The target is an Fe2OG dioxygenase domain-containing protein from Nostoc sphaeroides, possibly a single domain of it. The site is a largely hydrophobic stretch of strands, bordered by helices and loops, and the binder is a nanobody.

Target sequence: MELGFVKKRIEKFVDIKFNSVLANLYRDGSDSNGWHSDNEKELGENPIIASLSLGASRKFKLRNNRNGENIDLILENGSLLIMAGSTQTYWKHTVPKTRQNVSPRINLTYRVVNNLNP

Starting nanobody: QVQLQESGGGLVQAGGSLRLSCTVSGRTDDILASGWFRQAAGKGREFVAAMNKPGGRTYHTDSVKGRFTISKDSAKNTMYLQMNSLKPEDTAVYYCAHSIFQTVNPERIPWNNWGQGTQVTVSS

Residues are numbered sequentially along each chain, not by an antibody scheme. The nanobody's CDR3 lies across the target's strands from L62 to I82, CDR1 meets the region from M83 to W91, and CDR2 sits near the target's helical F13. All structures and binding changes here come from a model's assessment of each interface, not from measurement.

Each substitution is made in the nanobody, and each mutant is compared with the baseline, the best design so far.

## Mutant 1: T58K

Compared with the baseline, the nanobody carrying T58K shows essentially no change in predicted affinity. Neither threonine nor lysine at this CDR2 position makes a lasting target contact, so the added charge apparently finds no partner. T58 stays.

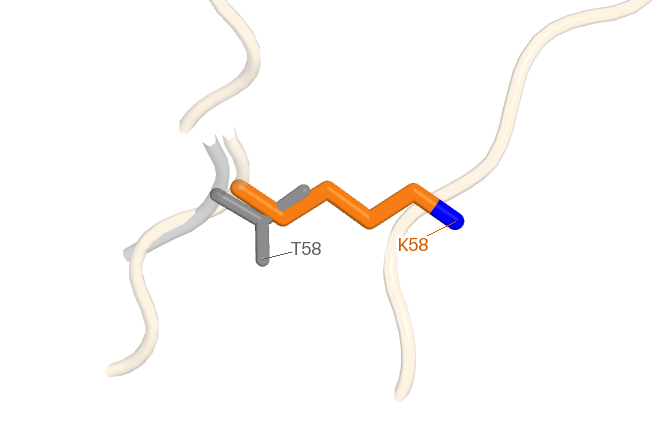
T58K, with no target residue near enough to draw; close-ups show the old side chain in gray, the new in orange and target residues in blue. Each close-up shows one of several predicted models, with close polar atoms joined by dashes; the description keeps to bonds found in a majority of the models.

## Mutant 2: D29Y/R57M

With D29Y/R57M in place, the nanobody is predicted to fall far short of the baseline. In CDR1, D29 has a backbone hydrogen bond to target S86; in CDR2, R57 lies against target F13 and hydrogen-bonds to its backbone. The mutant cannot be placed reliably. Tyrosine adds bulk and methionine cannot donate arginine's hydrogen bond, so either could be responsible. Neither is kept.

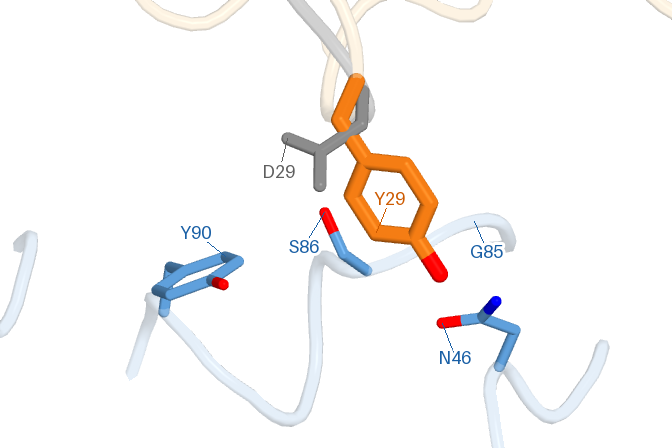
D29Y overlaid on the earlier pose, near target G85, S86 and Y90.

## Mutant 3: F101Y

With F101Y introduced, predicted affinity falls sharply. F101 in CDR3 nestles among target L62, I71, L73, L81 and M83, while the tyrosine mutant has no dependable binding mode. The only addition is a hydroxyl, which probably crowds this greasy pocket or is buried without a hydrogen-bond partner. F101 stays.

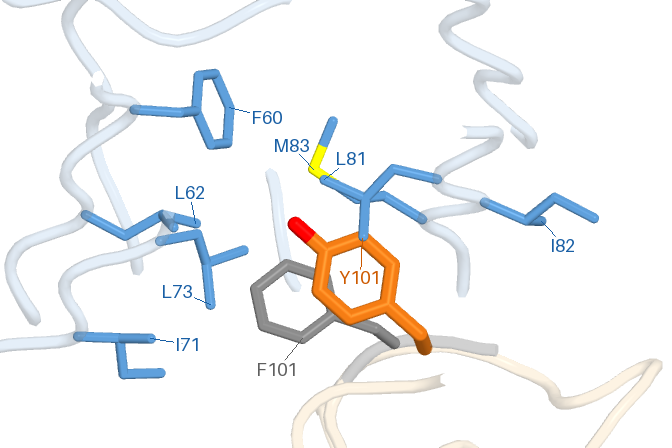
F101Y overlaid on the earlier pose, among target L62, I71, L73, L81 and M83.

## Mutant 4: P110F

P110F greatly hinders predicted binding. P110 in CDR3 rests on target L73 and L81, and with phenylalanine the model no longer settles on a complex. Although an aromatic ring suits leucines chemically, it may be too large here, and the loop loses proline's backbone constraint. The substitution is dropped.

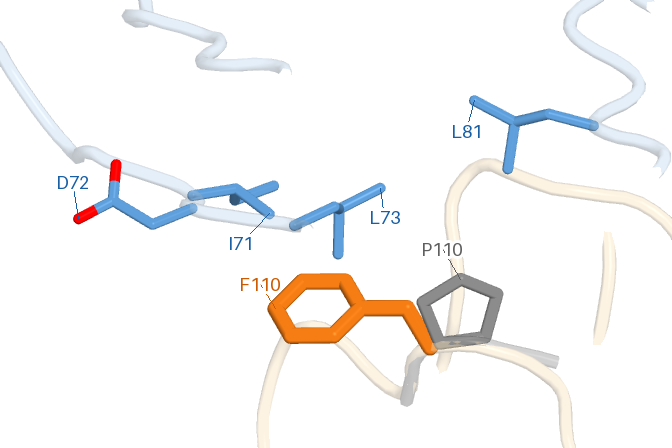
P110F overlaid on the earlier pose, beside target L73 and L81.

## Mutant 5: D30G/R57I

Relative to the baseline, D30G/R57I brings a large loss of predicted affinity. D30 in CDR1 hydrogen-bonds to target W91, and R57 to the backbone of target F13. Neither glycine nor isoleucine has a side chain that can replace those bonds, and the mutant's placement is uncertain. Their effects cannot be separated, and both are discarded.

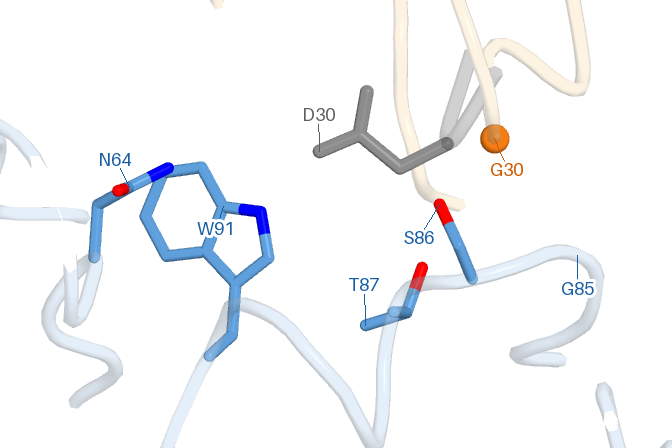
D30G overlaid on the earlier pose, near target S86, T87 and W91.

## Mutant 6: F101M/N112H

With F101M/N112H, the nanobody is expected to roughly match the baseline. M101 keeps the contacts with target L62, I71, L73 and L81 but loses M83, and H112 in CDR3 leans on target I71 as asparagine did. Elsewhere, nanobody L32 gains target I82, and nanobody R108 forms a salt bridge with target E76. The pocket seems to accept a flexible nonpolar side chain, at least in this pairing. The baseline stands.

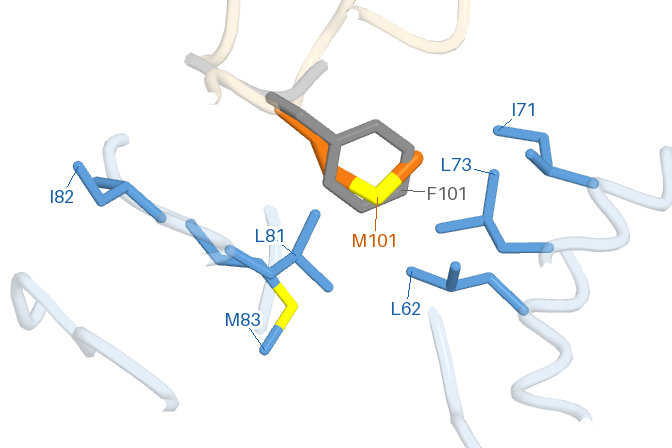
F101M among target L62, I71, L73, L81 and M83.

## Mutant 7: D30K/F101Q

On introducing D30K/F101Q, computed affinity drops steeply. No convincing complex emerges. Lysine reverses the charge of the residue that hydrogen-bonds to target W91, and glutamine offers a polar amide to the hydrophobic pocket. Glutamine is close to methionine in size, which makes polarity a plausible culprit, but D30K could equally contribute. Neither is retained.

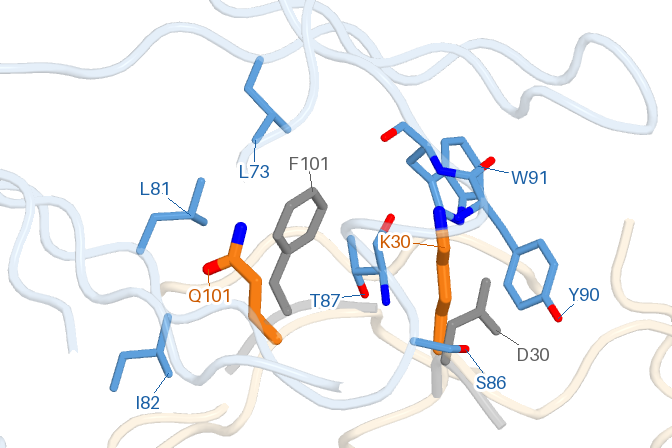
D30K/F101Q overlaid on the earlier pose, with target L73, L81, S86 and W91.

## Mutant 8: L32D/N52G

L32D/N52G strongly impairs modelled binding. L32 in CDR1 covers target M83 and A84, whereas N52 in CDR2 only grazes target F13. The mutant has no trustworthy orientation on the target. Burying a carboxylate against nonpolar residues looks the likelier cause, though glycine might also loosen CDR2. The pair is set aside.

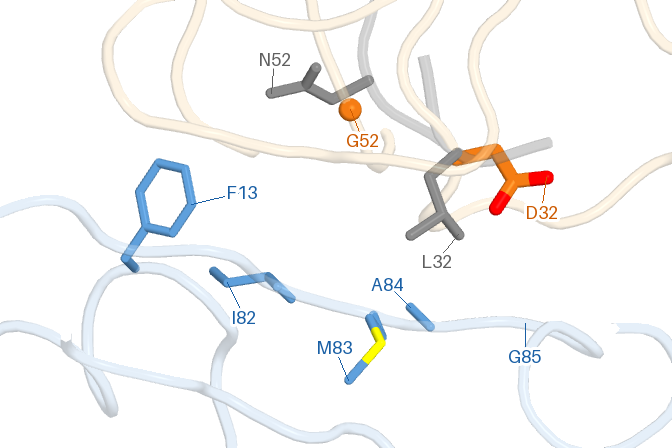
L32D/N52G with target F13, M83 and A84.

## Mutant 9: D29N

The nanobody carrying D29N has about the same predicted affinity as the baseline. N29 preserves the backbone hydrogen bond to target S86, suggesting that this contact does not need a negative charge. With nothing gained, D29 stays.

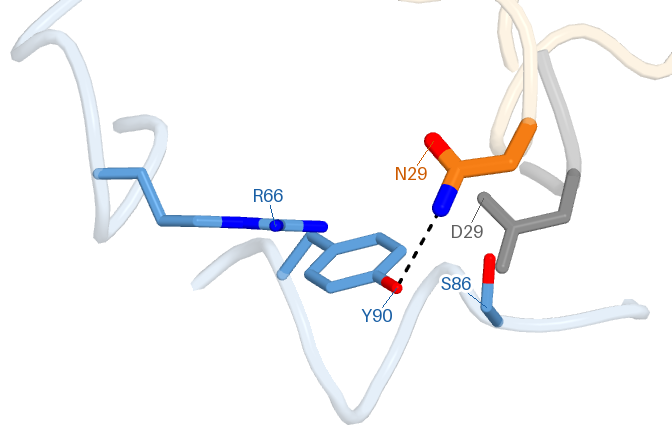
D29N near target R66, S86 and Y90.

## Mutant 10: V104P

With V104P in place, the nanobody is predicted to outbind the baseline. V104 in CDR3 contacts target F13; proline keeps that contact and also reaches target L80. Its ring probably fits the nonpolar surface between helix and strand better, and may stiffen the loop. This mutant becomes the baseline.

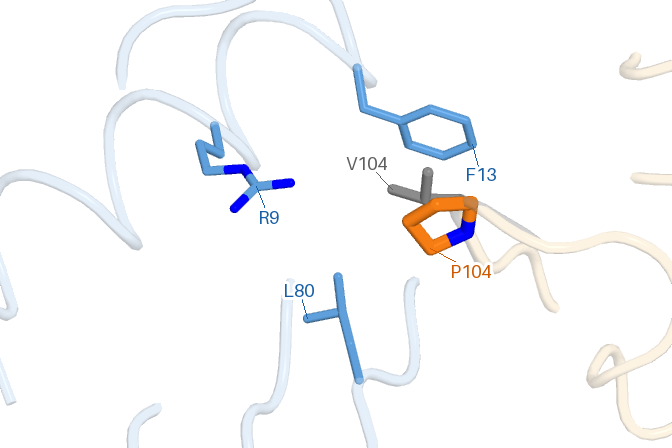
V104P beside target F13 and L80.

## Mutant 11: P110L

With P110L introduced, expected affinity falls a long way. Proline's contact with target L73 and L81 gives way to a complex that cannot be modelled with confidence. Leucine, like phenylalanine, is hydrophobic, so greasiness alone seems insufficient: proline's compact shape or fixed backbone may be what counts. P110 stays.

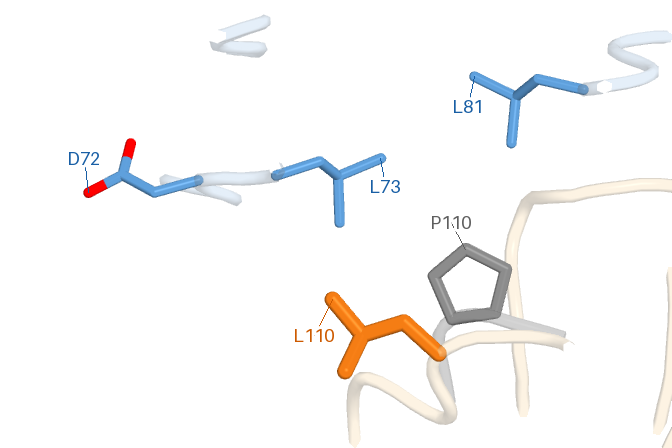
P110L overlaid on the earlier pose, beside target L73 and L81.

## Mutant 12: R57M/N112F

R57M/N112F severely weakens predicted binding. In this baseline R57 has no persistent target contact, while N112 lies against target I71. The mutant's position is left unresolved. Phenylalanine may fit poorly where histidine was tolerated; alternatively, R57 matters in a way its contacts do not explain. Every mutant replacing it has fared badly, but always with a second substitution. Both are dropped.

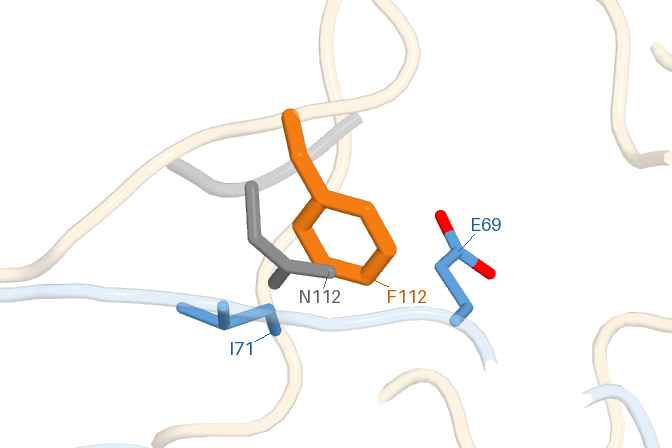
N112F near target E69 and I71.

## Mutant 13: P54V/T103R

Against the baseline, the nanobody carrying P54V/T103R gains predicted affinity. P54 in CDR2 has no stable contact, but valine reaches the nonpolar target residues V14 and I48. T103 in CDR3, which initially hydrogen-bonded to the backbone of target L80, by now only brushes F13 and L80. Arginine lies against target L81, presumably through its aliphatic stem.

Elsewhere, nanobody D29 gains a main-chain-to-main-chain hydrogen bond with target S86, L32 reaches target I82, and R57 bonds to the backbone of target K12. The whole interface may be seating better, and neither substitution can take sole credit. Both enter the baseline.

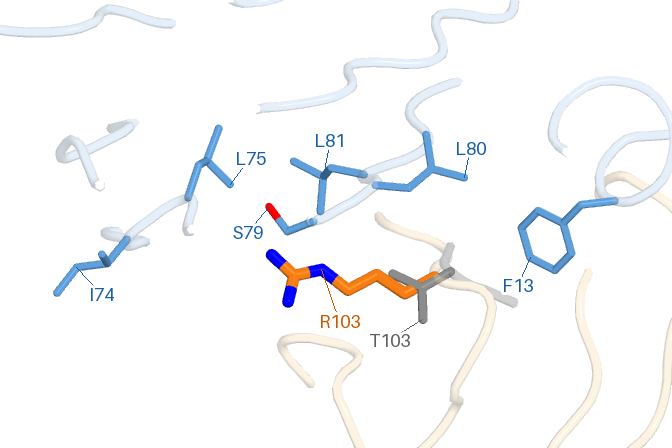
T103R near target F13, L80 and L81.

## Mutant 14: N52L/K53R

With N52L/K53R, the nanobody is expected to outperform the baseline. In CDR2, L52 sits against target F13, which asparagine only skimmed. R53 lightly meets target G85, where lysine had no regular contact, and nanobody R57 loses its bond to target K12. Leucine against an aromatic ring is the more obvious explanation, though it is not tested alone. Both are carried forward.

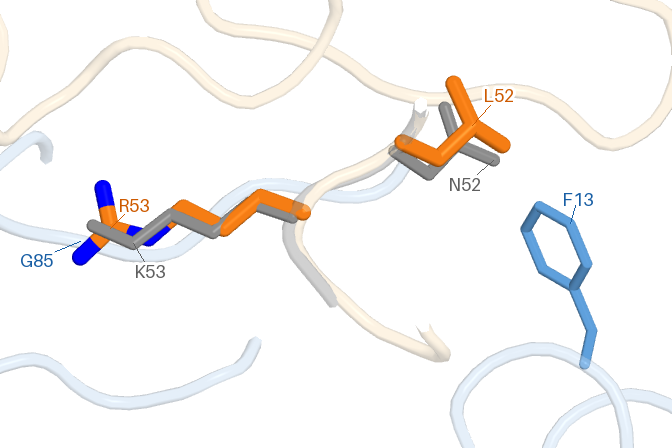
N52L/K53R with target F13 and G85.

## Mutant 15: P110A

With P110A introduced, predicted affinity falls. Alanine loses target L81 and keeps only a glancing contact with L73; a new contact between nanobody D30 and target S86 does not compensate. The loss is milder than with leucine or phenylalanine, suggesting that excess bulk costs more here than too little. P110 stays.

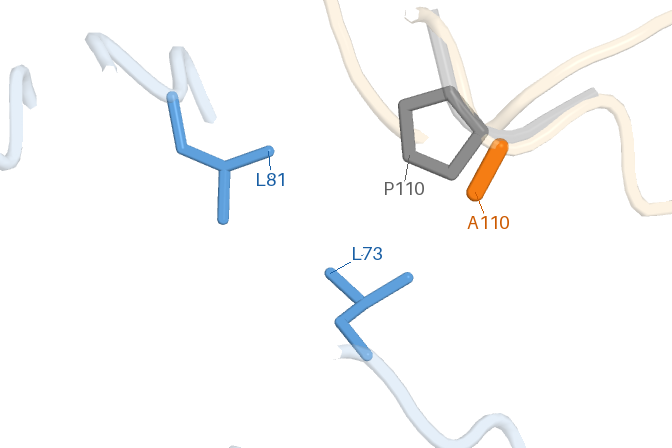
P110A beside target L73 and L81.

## Mutant 16: V54P/R103T

V54P/R103T greatly hinders predicted binding. Restoring the original residues removes position 54's contacts with target V14 and I48, and trades arginine's contact with target L81 for a faint touch on F13 and L80. The main-chain pairing of nanobody D29 with target S86 also goes. This supports the pair's value even with L52 and R53 present, without separating the two. V54 and R103 stay.

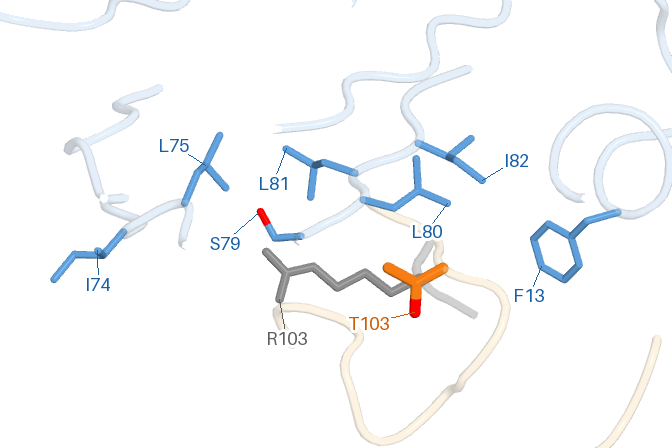
R103T near target F13, L80 and L81.

## What the target wants

The best design is mutant 14, carrying N52L/K53R/P54V/T103R/V104P, and is predicted to bind far better than the starting nanobody.

Final sequence: QVQLQESGGGLVQAGGSLRLSCTVSGRTDDILASGWFRQAAGKGREFVAAMLRVGGRTYHTDSVKGRFTISKDSAKNTMYLQMNSLKPEDTAVYYCAHSIFQRPNPERIPWNNWGQGTQVTVSS

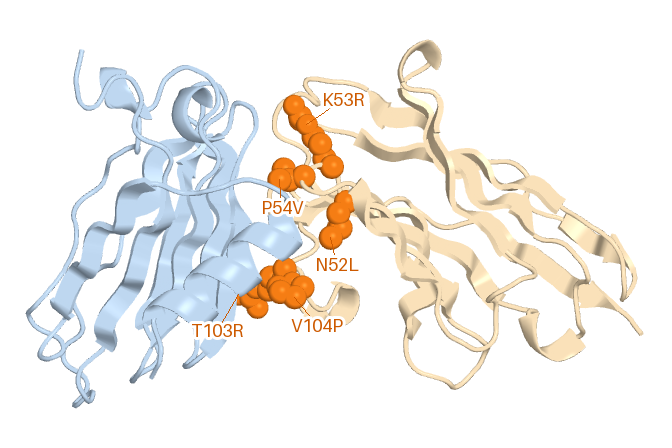
The final complex, with the target pale blue, the nanobody pale orange and side chains that differ from the start as orange spheres.

The predictions favor a closely fitted hydrophobic center. Nanobody position 101 needs a nonpolar side chain for the pocket of target L62, I71, L73, L81 and M83: phenylalanine, or possibly methionine. Proline is preferred at 110, over target L73 and L81, and at 104, against F13 and L80. Nanobody I100, L32 and Q102 surround this center, with Q102 pairing its backbone to that of target I82.

Around it, the predictions favor extending nonpolar contact, with L52 on target F13, V54 on V14 and I48, and the long R103 on L81, although each arrives in a pair and L52 comes with R53. The rim is polar: aspartate or asparagine at 29 bonds to target S86, D30 to W91, and R108 forms a salt bridge with E76.

The clearest things to avoid are a hydroxyl on the ring at 101 and replacing P110, especially with something larger. On the weaker evidence of double mutants, the predictions also discourage charge at 32, glutamine at 101, large aromatics at 29 or 112, and replacing D30 or R57.